The target is the Peptidase M15A C-terminal domain-containing protein from Jonquetella: MTLVISDGMSKSAALAVSPACPCCGLDLTAPELDAAVKKLWERVGPLRITSGTRCPSHNRAVGGVPRSRHLRGRAVDVAADSGLLRAICRAAEECGFNQILPYQEKGYVHLGV

The starting binder was an antibody Fv, with a heavy-chain and a light-chain variable domain: VH: QVQLQESGPGLVAPSQSLSITCTVSGFSLTSKVVNWVRQPPGKGLEWLGMIFGLGNTAYNSALKSRLSISKDNSKSQVFLKMNSLHTDDTARYYCARNEKWTMGYWGQGTTLTVSS VL: DIVLTQSPASLSASVGETVTITCRASGNIGGRLAWYQQKQGKSPQLLVYYTFMLEDGVPSRFSGSGSGTQYSLKINSLQPEDFGSYYCQHLSGSSTTFGGGTKLEIK

Computed backbone of the complex, before any changes:
């Protein structure tokens, strides 16, 4: 469990299935996201997760939209070459992701729950 | 019921190859990860590798050059092959299915003795 | 890759005592640590997952704790059936590693 916000109490085990915000260490990974990422991992193997939780300032810095699911720990960006990227997108539909936004020319897919 | 059962040759000479089969039931190999783990007599657990739903694999880096894991989804079987056997490959070999980012379901294991 | 250093390597204790086994990771593992019990001649059995979650059927005298790089398994009021070997384990997404084990002897 990664607790990056508070020293006082652990409310839930924030499992390190996606990276914390690189600027401040914030990690809001939702249980639903953790479960979906695990199902995806079981099907396709190791995941190159390049982005998870973003704080508001980091989200703006990377060009994220104001209501990005990354702000709530409900999205990951996964990098892959074109063959694996197609397999990830196909498998993600069965894993509980309801937001699947591939950026093939940039080599990643945004996955949200 | 999730079950895993290993079967293998029992005794093999040095320099030969090993093939061990893990037969599974109660789940699909297309959606679950299966691991191979061994334990030499009187020693600890050593992870060998795992196979994912798509059939891609990951291996213990120290043993990677000698290991091959494959599967047959339709027969519910996972295969461990190991080349160039040494006497220190003598161990009990287990297959185990991942659960909760851990190995929640284990076979009973099968013993391999490598001896001339 | 993550290396797990488990201590002590062996431990003797009497029935009714409380013991603690530690597992130190070479880097932050984010609470993805499991504990297994292995009785002689048997397959390993999962005791604890996610650092502190007890697997179904595991007695409440077992508890796990830790964060970052330091983790522990505590066994309160040891029973005769608790002797055996204990292993910690971490899965990194691309590899798995076990600690070296702790042999618990009841005396």
């Amino acid at each position: 469990m990664t607790l990056v916000i508070s020293d006082g109490m652990s409310k839930s085990a924030a499992l390190a299935v996606s990276p914390a915000c690189p600027c401040c260490g914030l990690d809001l990974t939702a249980p639903e996201l953790d479960a979906a990422v695990k199902k995806l991992w079981e099907r396709v193997g190791p995941l190159r997760i390049t982005s998870g939780t973003r704080c508001p300032s980091h989200n703006r810095a990377v060009g994220g939209v104001p209501r990005s699911r990354h702000l709530r720990g409900r999205a990951v960006d996964v990098a892959a070459d074109s063959g694996l990227l197609r397999a990830i997108c196909r498998a993600a539909e069965e894993c509980g992701f309801n937001q699947i936004l591939p950026y093939q020319e940039k080599g990643y897919v945004h996955l949200g729950v | 019921q999730v079950q895993l059962q290993e079967s293998g040759p029992g005794l093999v000479a040095p320099s030969q190859s090993l093939s061990i089969t893990c037969t599974v039931s109660g789940f699909s190999l297309t959606s679950k990860v299966v691991n191979w783990v061994r334990q030499p007599p009187g020693k600890g657990l050593e992870w060998l590798g795992m196979i994912f739903g798509l059939g891609n694999t990951a291996y213990n880096s120290a043993l990677k050059s000698r290991l091959s894991i494959s599967k047959d989804n339709s027969k519910s079987q996972v295969f461990l092959k190991m080349n160039s056997l040494h006497t220190d490959d003598t161990a009990r070999y287990y297959c185990a299915r991942n659960e909760k980012w851990t190995m929640g379901y284990w076979g009973q294991g099968t013993t391999l003795t490598v001896s001339s | 890759d993550i290396v797990l250093t488990q201590s002590p390597a062996s431990l003797s204790a009497s029935v009714g005592e409380t013991v603690t086994i530690t597992c130190r990771a070479s880097g932050n593992i984010g609470g993805r640590l499991a504990w297994y019990q292995q009785k002689q001649g048997k397959s390993p059995q999962l005791l604890v997952y996610y650092t502190f979650m007890l697997e179904d059927g595991v007695p409440s005298r077992f508890s796990g704790s830790g964060s970052g790089t330091q983790y522990s398994l505590k066994i309160n009021s040891l029973q005769p059936e608790d002797f055996g070997s204990y292993y910690c384990q971490h899965l990194s997404g691309s590899s798995t590693t076990f600690g070296g084990g702790t042999k618990l002897e009841i005396k």

Residues are numbered sequentially along each chain, not by an antibody scheme. All structures and binding effects described here came from computation, and none is an experimental result.

The site comprised the target's helical residues D34, K38, W41, E42, R43, V44, A87 and E94, together with loop residues G45 and P46. At the start, the target's W41 lay against heavy-chain V33, M50, F52, N98 and W101 and light-chain L91. Heavy-chain G53, L54 and N56 hydrogen-bonded to the target's backbone from E42 to V44, and heavy-chain K32 formed a salt bridge with E42. Each trial was built on, and compared with, the best design so far.

The first trial was heavy-chain S31K, and its predicted effect was neutral. The CDR-H1 serine had only grazed the target's E42 and R43. The longer lysine lay against R43, but this also brought positive charges together, so the added contact and the repulsion may have cancelled. The starting design stayed in place.

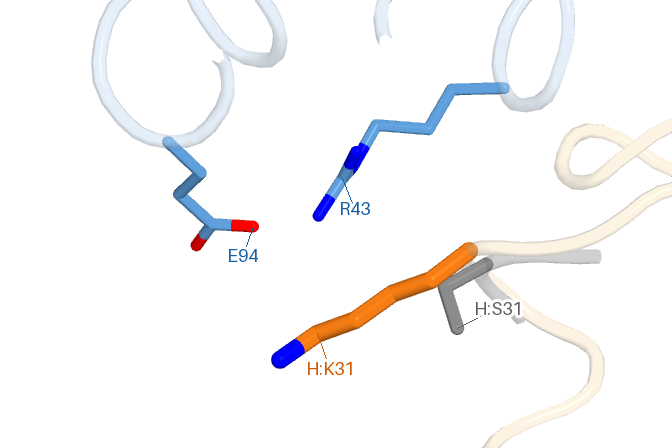
Heavy-chain S31K is shown near the target's R43 and E94, with the old side chain gray, the new one orange and target residues blue. These views use one predicted model apiece and draw its polar contacts as dashes; the discussion ignores those that don't recur across predictions.

Light-chain G93S, in CDR-L3, likewise made no appreciable predicted difference. Serine preserved the glycine's backbone hydrogen bond to the target's W41 and added contact with P46. The pose shifted, and light-chain R32 came to rest on the target's L15. There was evidently room for a small side chain, but the mutation was not kept.

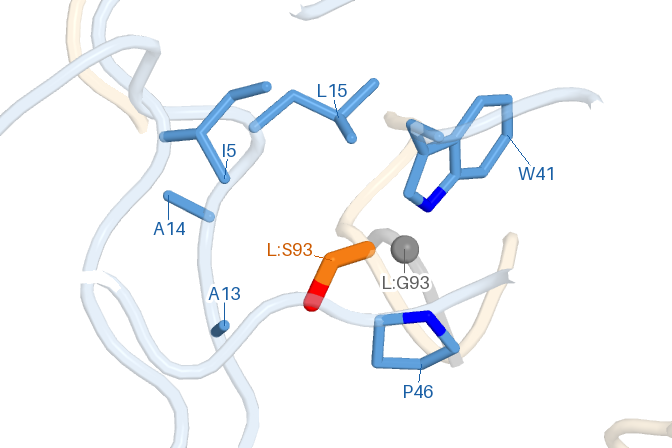
Light-chain G93S is shown with the target's I5, A13, A14, L15, W41 and P46.

For light-chain G31T, the predicted effect was positive. Neither residue made steady contact with the target from this CDR-L1 position, although elsewhere heavy-chain F52 gained contact with the target's E42. Threonine restricts a backbone more than glycine does and may have steadied the loop, but the contacts alone did not explain the gain. This became the best design so far.

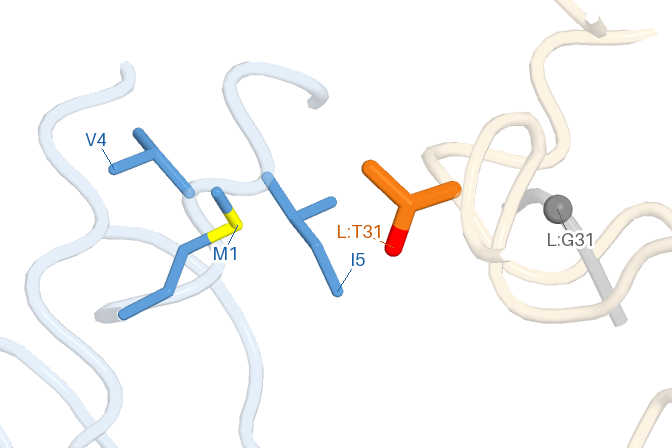
Light-chain G31T is shown with the target's M1, V4 and I5.

Heavy-chain S31K + light-chain Y50Q had a positive predicted effect. The lysine again lay against the target's R43, like charge beside like. In CDR-L2, the tyrosine had by now been touching the target's L3 and hydrogen-bonding to D34, whereas glutamine only brushed D34, and the pose shifted.

Removing a bulky ring may have let the Fv settle differently. However, S31K had been neutral alone only on an earlier design, and Y50Q was never tested alone, so the gain belonged to the pair. Both mutations were carried forward.

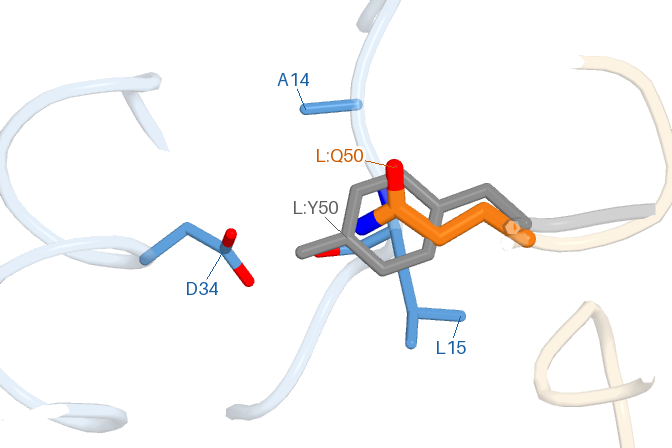
Light-chain Y50Q is shown with the target's A14, L15 and D34, the old binder overlaid on the new pose.

With heavy-chain L54F, the predicted effect was negative. The CDR-H2 leucine had rested on the target's V44 while its backbone hydrogen-bonded to that of R43. Phenylalanine kept both interactions and also reached the target's R43 and A87, with a shift in pose. The rigid ring may have seated the loop less well despite touching more of the target. Leucine was retained.

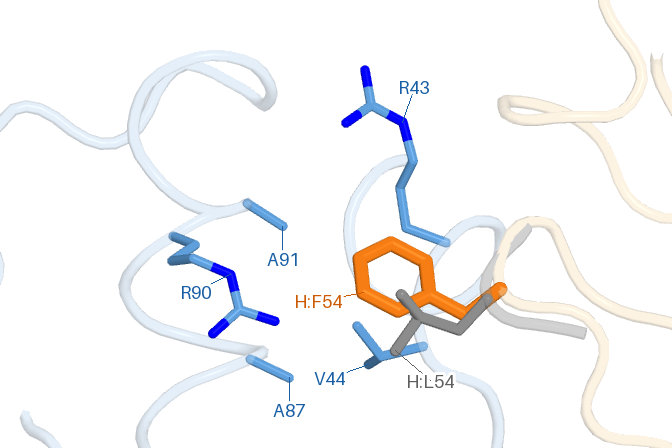
Heavy-chain L54F is shown with the target's R43, V44, A87, R90 and A91.

Light-chain R32E reversed a charge in CDR-L1, and the predicted effect was positive. Arginine had lain against the target's V17, while glutamate formed a salt bridge with K38, though it also sat near the acidic D34. As the pose shifted, heavy-chain K32 was no longer close to the like-charged K38, light-chain S94 lost its packing on the target's P46, and heavy-chain E99 approached the target's E42.

Giving K38 an acidic partner and easing the repulsion around it plausibly outweighed the new pairings of negative charges. The mutation joined the best design so far.

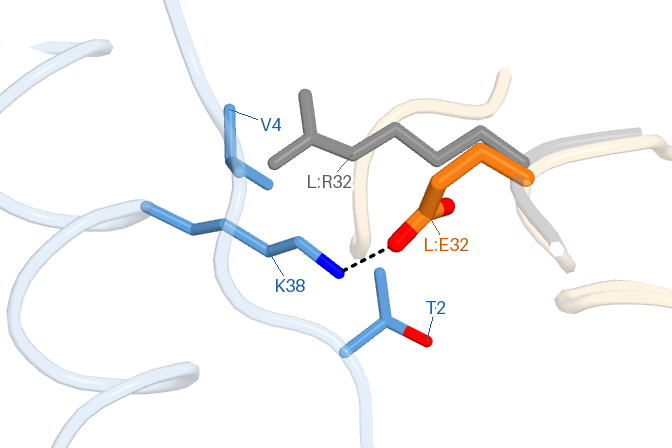
Light-chain R32E is shown with the target's T2, V4 and K38, the old binder overlaid on the new pose.

Heavy-chain F52L produced a strongly negative predicted effect. The CDR-H2 phenylalanine had spread across the target's W41, E42, G45 and P46, but leucine reached only W41 and G45. Heavy-chain N98 also lost contact with W41. Leucine is hydrophobic too, so the loss suggested that the broad, flat shape of the ring mattered. The mutation was dropped.

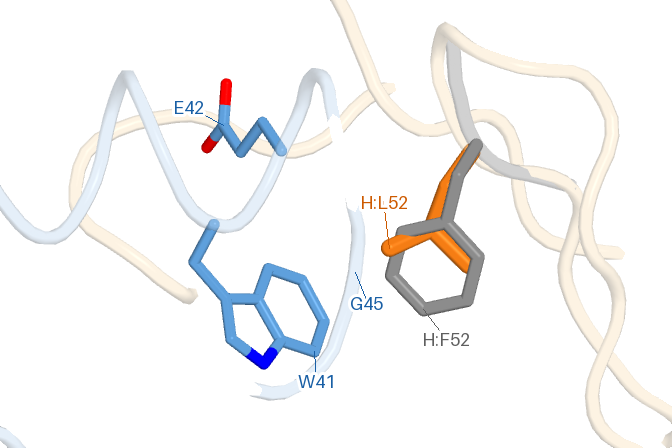
Heavy-chain F52L is shown with the target's W41, E42 and G45, the old binder overlaid on the new pose.

The predicted effect of light-chain S94L was negligible, and it was not adopted. Serine had hardly touched the target's P46, whereas leucine packed against both P46 and I5, so extra hydrophobic contact from this part of CDR-L3 brought no evident reward. Heavy-chain E99 moved away from the target's E42, as it had with F52L, which made that change a poor guide to the outcome.

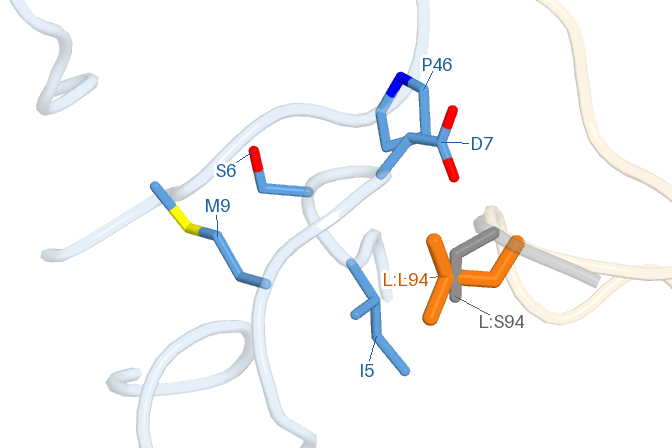
Light-chain S94L is shown with the target's I5, S6, D7, M9 and P46.

Heavy-chain N98E, in CDR-H3, was strongly negative in its predicted effect and was discarded. Asparagine had packed against the target's W41. The variant could not be placed on the target with confidence, so its contacts were unknown. One possible cause was that a longer, charged side chain fitted poorly beside the tryptophan and the acidic E42 next to it.

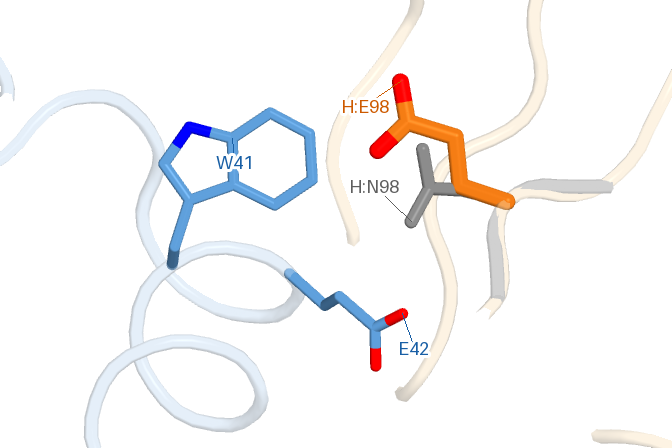
Heavy-chain N98E is shown with the target's W41 and E42, the variant overlaid on the earlier design's pose.

Light-chain S92N had an essentially neutral predicted effect. The CDR-L3 serine had no lasting contact with the target, and asparagine only skimmed the target's I5. This exchange of small polar residues seemed too peripheral to matter, and the best design so far was unchanged.

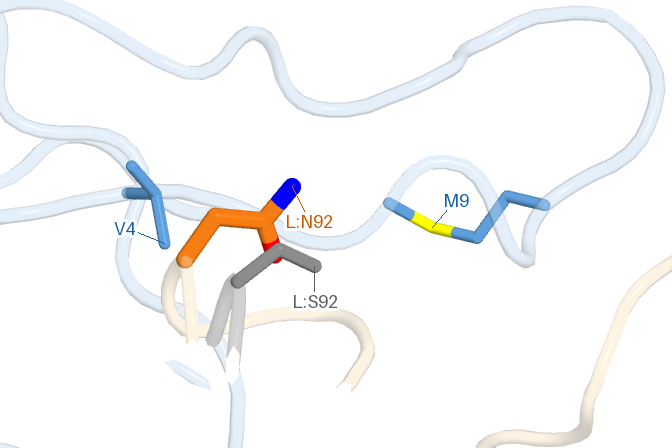
Light-chain S92N is shown with the target's V4 and M9.

For heavy-chain K100N, the predicted effect was again neutral. The CDR-H3 lysine had not engaged the target steadily, and asparagine made only glancing contact with the target's D34, K38 and E42. Neighbouring heavy-chain W101 picked up contact with the target's V17. The lysine's charge appeared dispensable, but removing it offered no advantage, so it stayed.

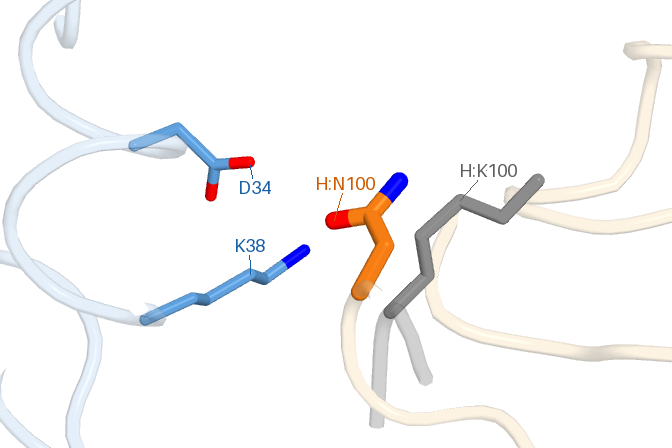
Heavy-chain K100N is shown with the target's D34 and K38.

Light-chain I29V also had little predicted effect and was left out. Neither side chain made steady contact with the target. Valine is isoleucine shortened by a methyl group, and CDR-L1 apparently absorbed that small change.

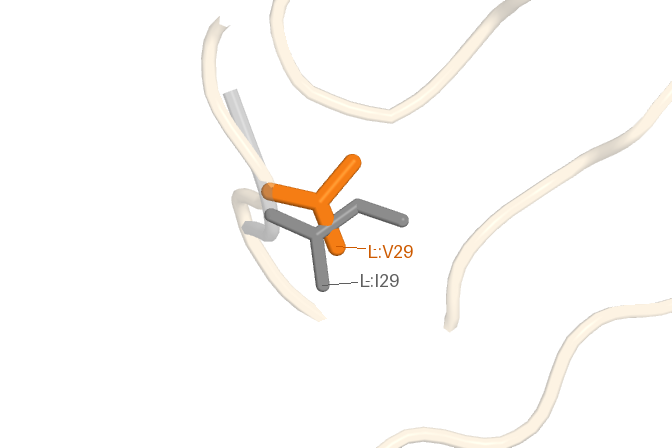
Light-chain I29V is shown, with no target residue near enough to be drawn.

Heavy-chain K32Y came out neutral in its predicted effect. The CDR-H1 lysine's salt bridge with the target's E42 gave way to a faint tyrosine contact. In the shifted pose, heavy-chain V33 gained a backbone hydrogen bond to E42 and heavy-chain W101 reached the target's V17. Either these made up for the salt bridge or it had contributed little, as is common for exposed ion pairs. Lysine was kept.

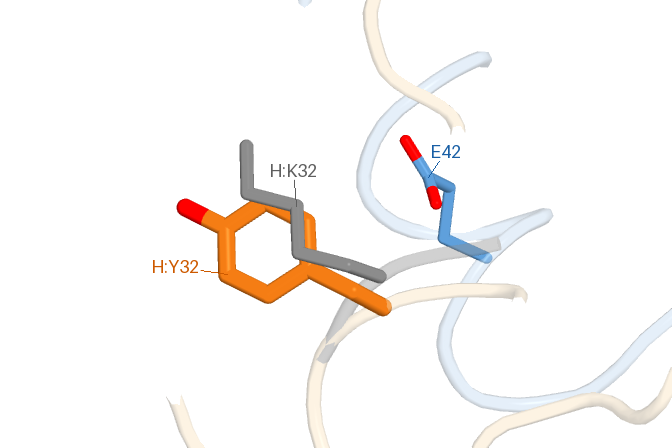
Heavy-chain K32Y is shown with the target's E42.

The predicted effect of heavy-chain F52S was negative, and it was rejected. The ring's contacts with the target's W41, E42, G45 and P46 disappeared. In a shifted pose, serine instead touched V44 and hydrogen-bonded to the backbone of R43 and V44. Heavy-chain L54 and W101 and light-chain S94 gained contact with the target's R43, V17 and P46, respectively. These substitutes may explain why serine cost less than leucine had, though they did not make up for the ring.

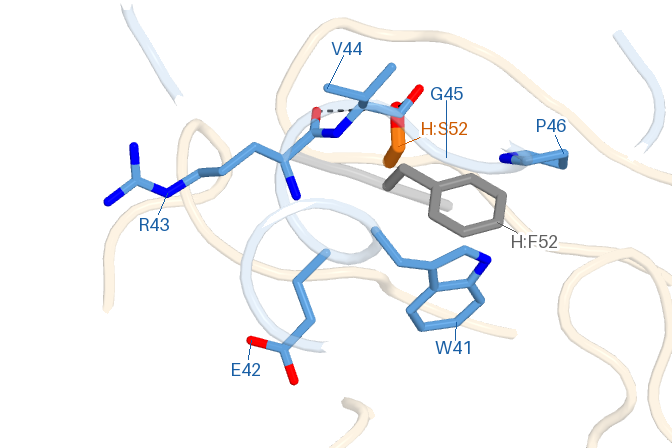
Heavy-chain F52S is shown with the target's W41, E42, R43, V44, G45 and P46.

Heavy-chain G53S had a large negative predicted effect. The CDR-H2 glycine had made backbone-to-backbone hydrogen bonds with the target's E42 and R43. Serine kept the bond to E42, added a side-chain bond to that residue's backbone and pressed against R43, but lost the backbone bond to R43. Glycine permits very close approach and unusual backbone angles, so even a small side chain probably disturbed this pairing. Glycine remained.

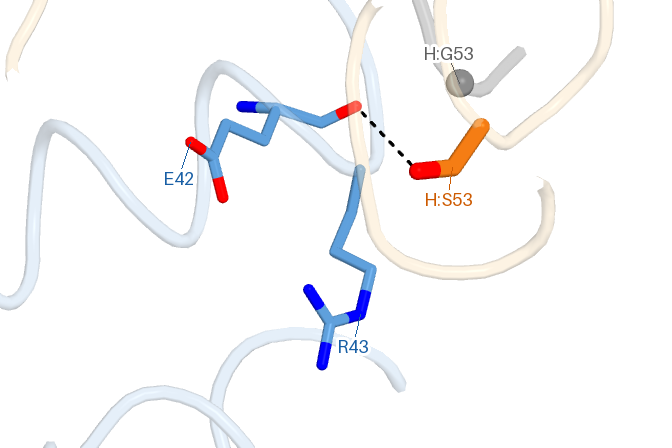
Heavy-chain G53S is shown with the target's E42 and R43.

For heavy-chain W101R + light-chain L91F, the predicted effect was negative. The CDR-H3 tryptophan had packed on the target's K38 and W41, while arginine lost W41 and set a positive charge against K38. In CDR-L3, phenylalanine touched W41 as leucine had, and heavy-chain N98 lost its own contact with W41. Poorer enclosure of W41 and repulsion at K38 were both plausible causes, but the mutations were not tested separately. Neither was kept.

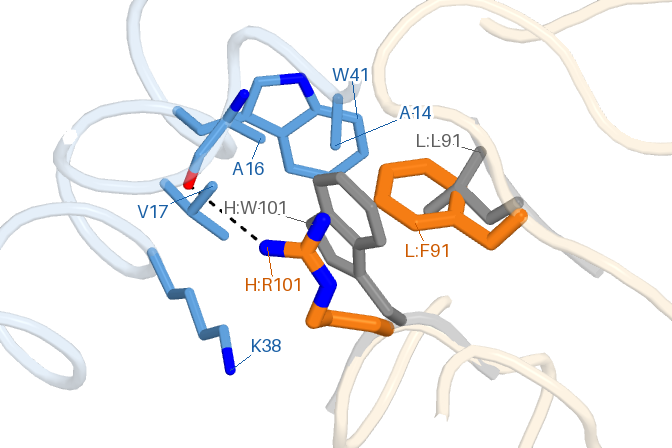
Heavy-chain W101R + light-chain L91F is shown with the target's A14, A16, V17, K38 and W41, the old binder overlaid on the new pose.

Heavy-chain V33I + F52Y gave a strongly negative predicted effect and was set aside. The CDR-H1 valine had touched the target's W41 and E42, but isoleucine touched only E42. Tyrosine kept the ring's contacts with W41, G45 and P46 and lost E42. The pose shifted, and heavy-chain M50 and N98 both came away from W41, suggesting that the added bulk had opened up the pocket around it.

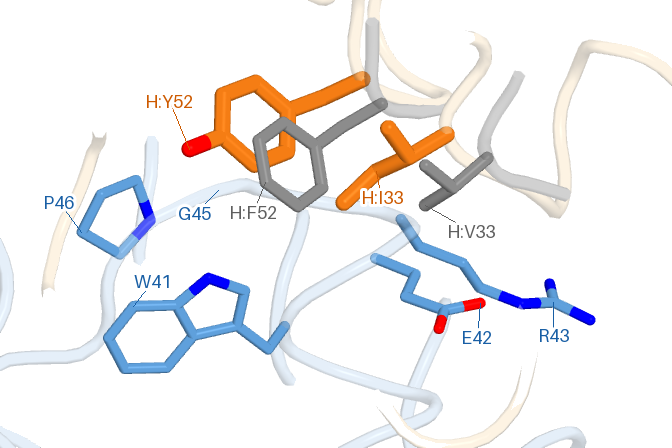
Heavy-chain V33I + F52Y is shown with the target's W41, E42, R43, G45 and P46.

Heavy-chain F52Y + light-chain I29V had a neutral predicted effect and was not carried forward. Tyrosine again covered the target's W41, G45 and P46 without E42, while light-chain position 29 still made no steady contact. Since I29V had been neutral alone, tyrosine appeared to be an acceptable ring here. That pointed to V33I, by itself or in combination with the tyrosine, as the likely problem in the previous trial.

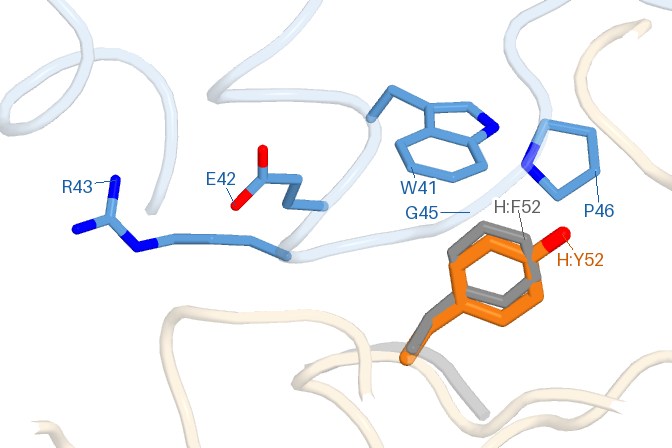
Heavy-chain F52Y is shown with the target's W41, E42, R43, G45 and P46.

The best design overall carried heavy-chain S31K and light-chain G31T + R32E + Y50Q. Its predicted binding was far better than that of the start, and its interface was modelled with confidence.

Its sequence was: VH: QVQLQESGPGLVAPSQSLSITCTVSGFSLTKKVVNWVRQPPGKGLEWLGMIFGLGNTAYNSALKSRLSISKDNSKSQVFLKMNSLHTDDTARYYCARNEKWTMGYWGQGTTLTVSS VL: DIVLTQSPASLSASVGETVTITCRASGNIGTELAWYQQKQGKSPQLLVYQTFMLEDGVPSRFSGSGSGTQYSLKINSLQPEDFGSYYCQHLSGSSTTFGGGTKLEIK

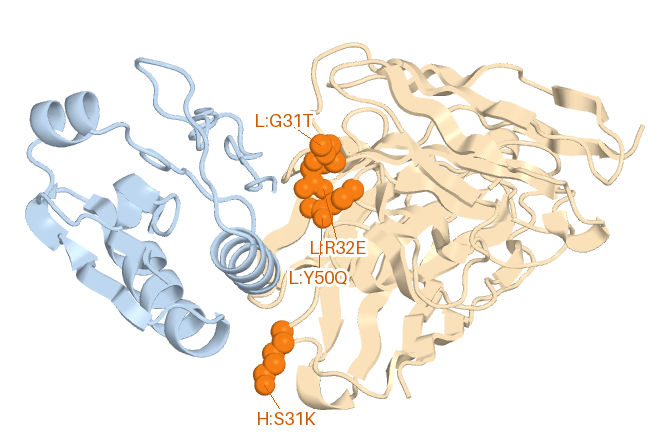
The final complex is shown with the target pale blue, the binder pale orange and side chains that differ from the start as orange spheres.

Against this target, the predictions favor a close, uncharged pocket around W41, built from heavy-chain V33, M50, F52, N98 and W101 and light-chain L91, with a backbone hydrogen bond from light-chain G93. Heavy-chain position 52 does best with an aromatic ring, phenylalanine or apparently tyrosine, spanning W41, G45 and P46. They also favor pairing CDR-H2 with the target's backbone from E42 to V44, using glycine at 53 and leucine at 54 alongside the hydrogen bond from N56. The target's K38 is best met by an acidic side chain at light-chain position 32. Threonine at light-chain 31 and the pairing of heavy-chain K31 with light-chain Q50 are favored too, for less clear reasons.

The predictions disfavor a side chain at heavy-chain 53, leucine or serine at 52, phenylalanine at 54 and glutamate at 98. More tentatively, they argue against extra bulk at heavy-chain 33 and against replacing W101 with a positive residue beside K38. Added contacts at light-chain 92 to 94 offer little predicted gain, so the predictions favor preserving the W41 pocket and backbone pairing while adjusting the charge and shape around them.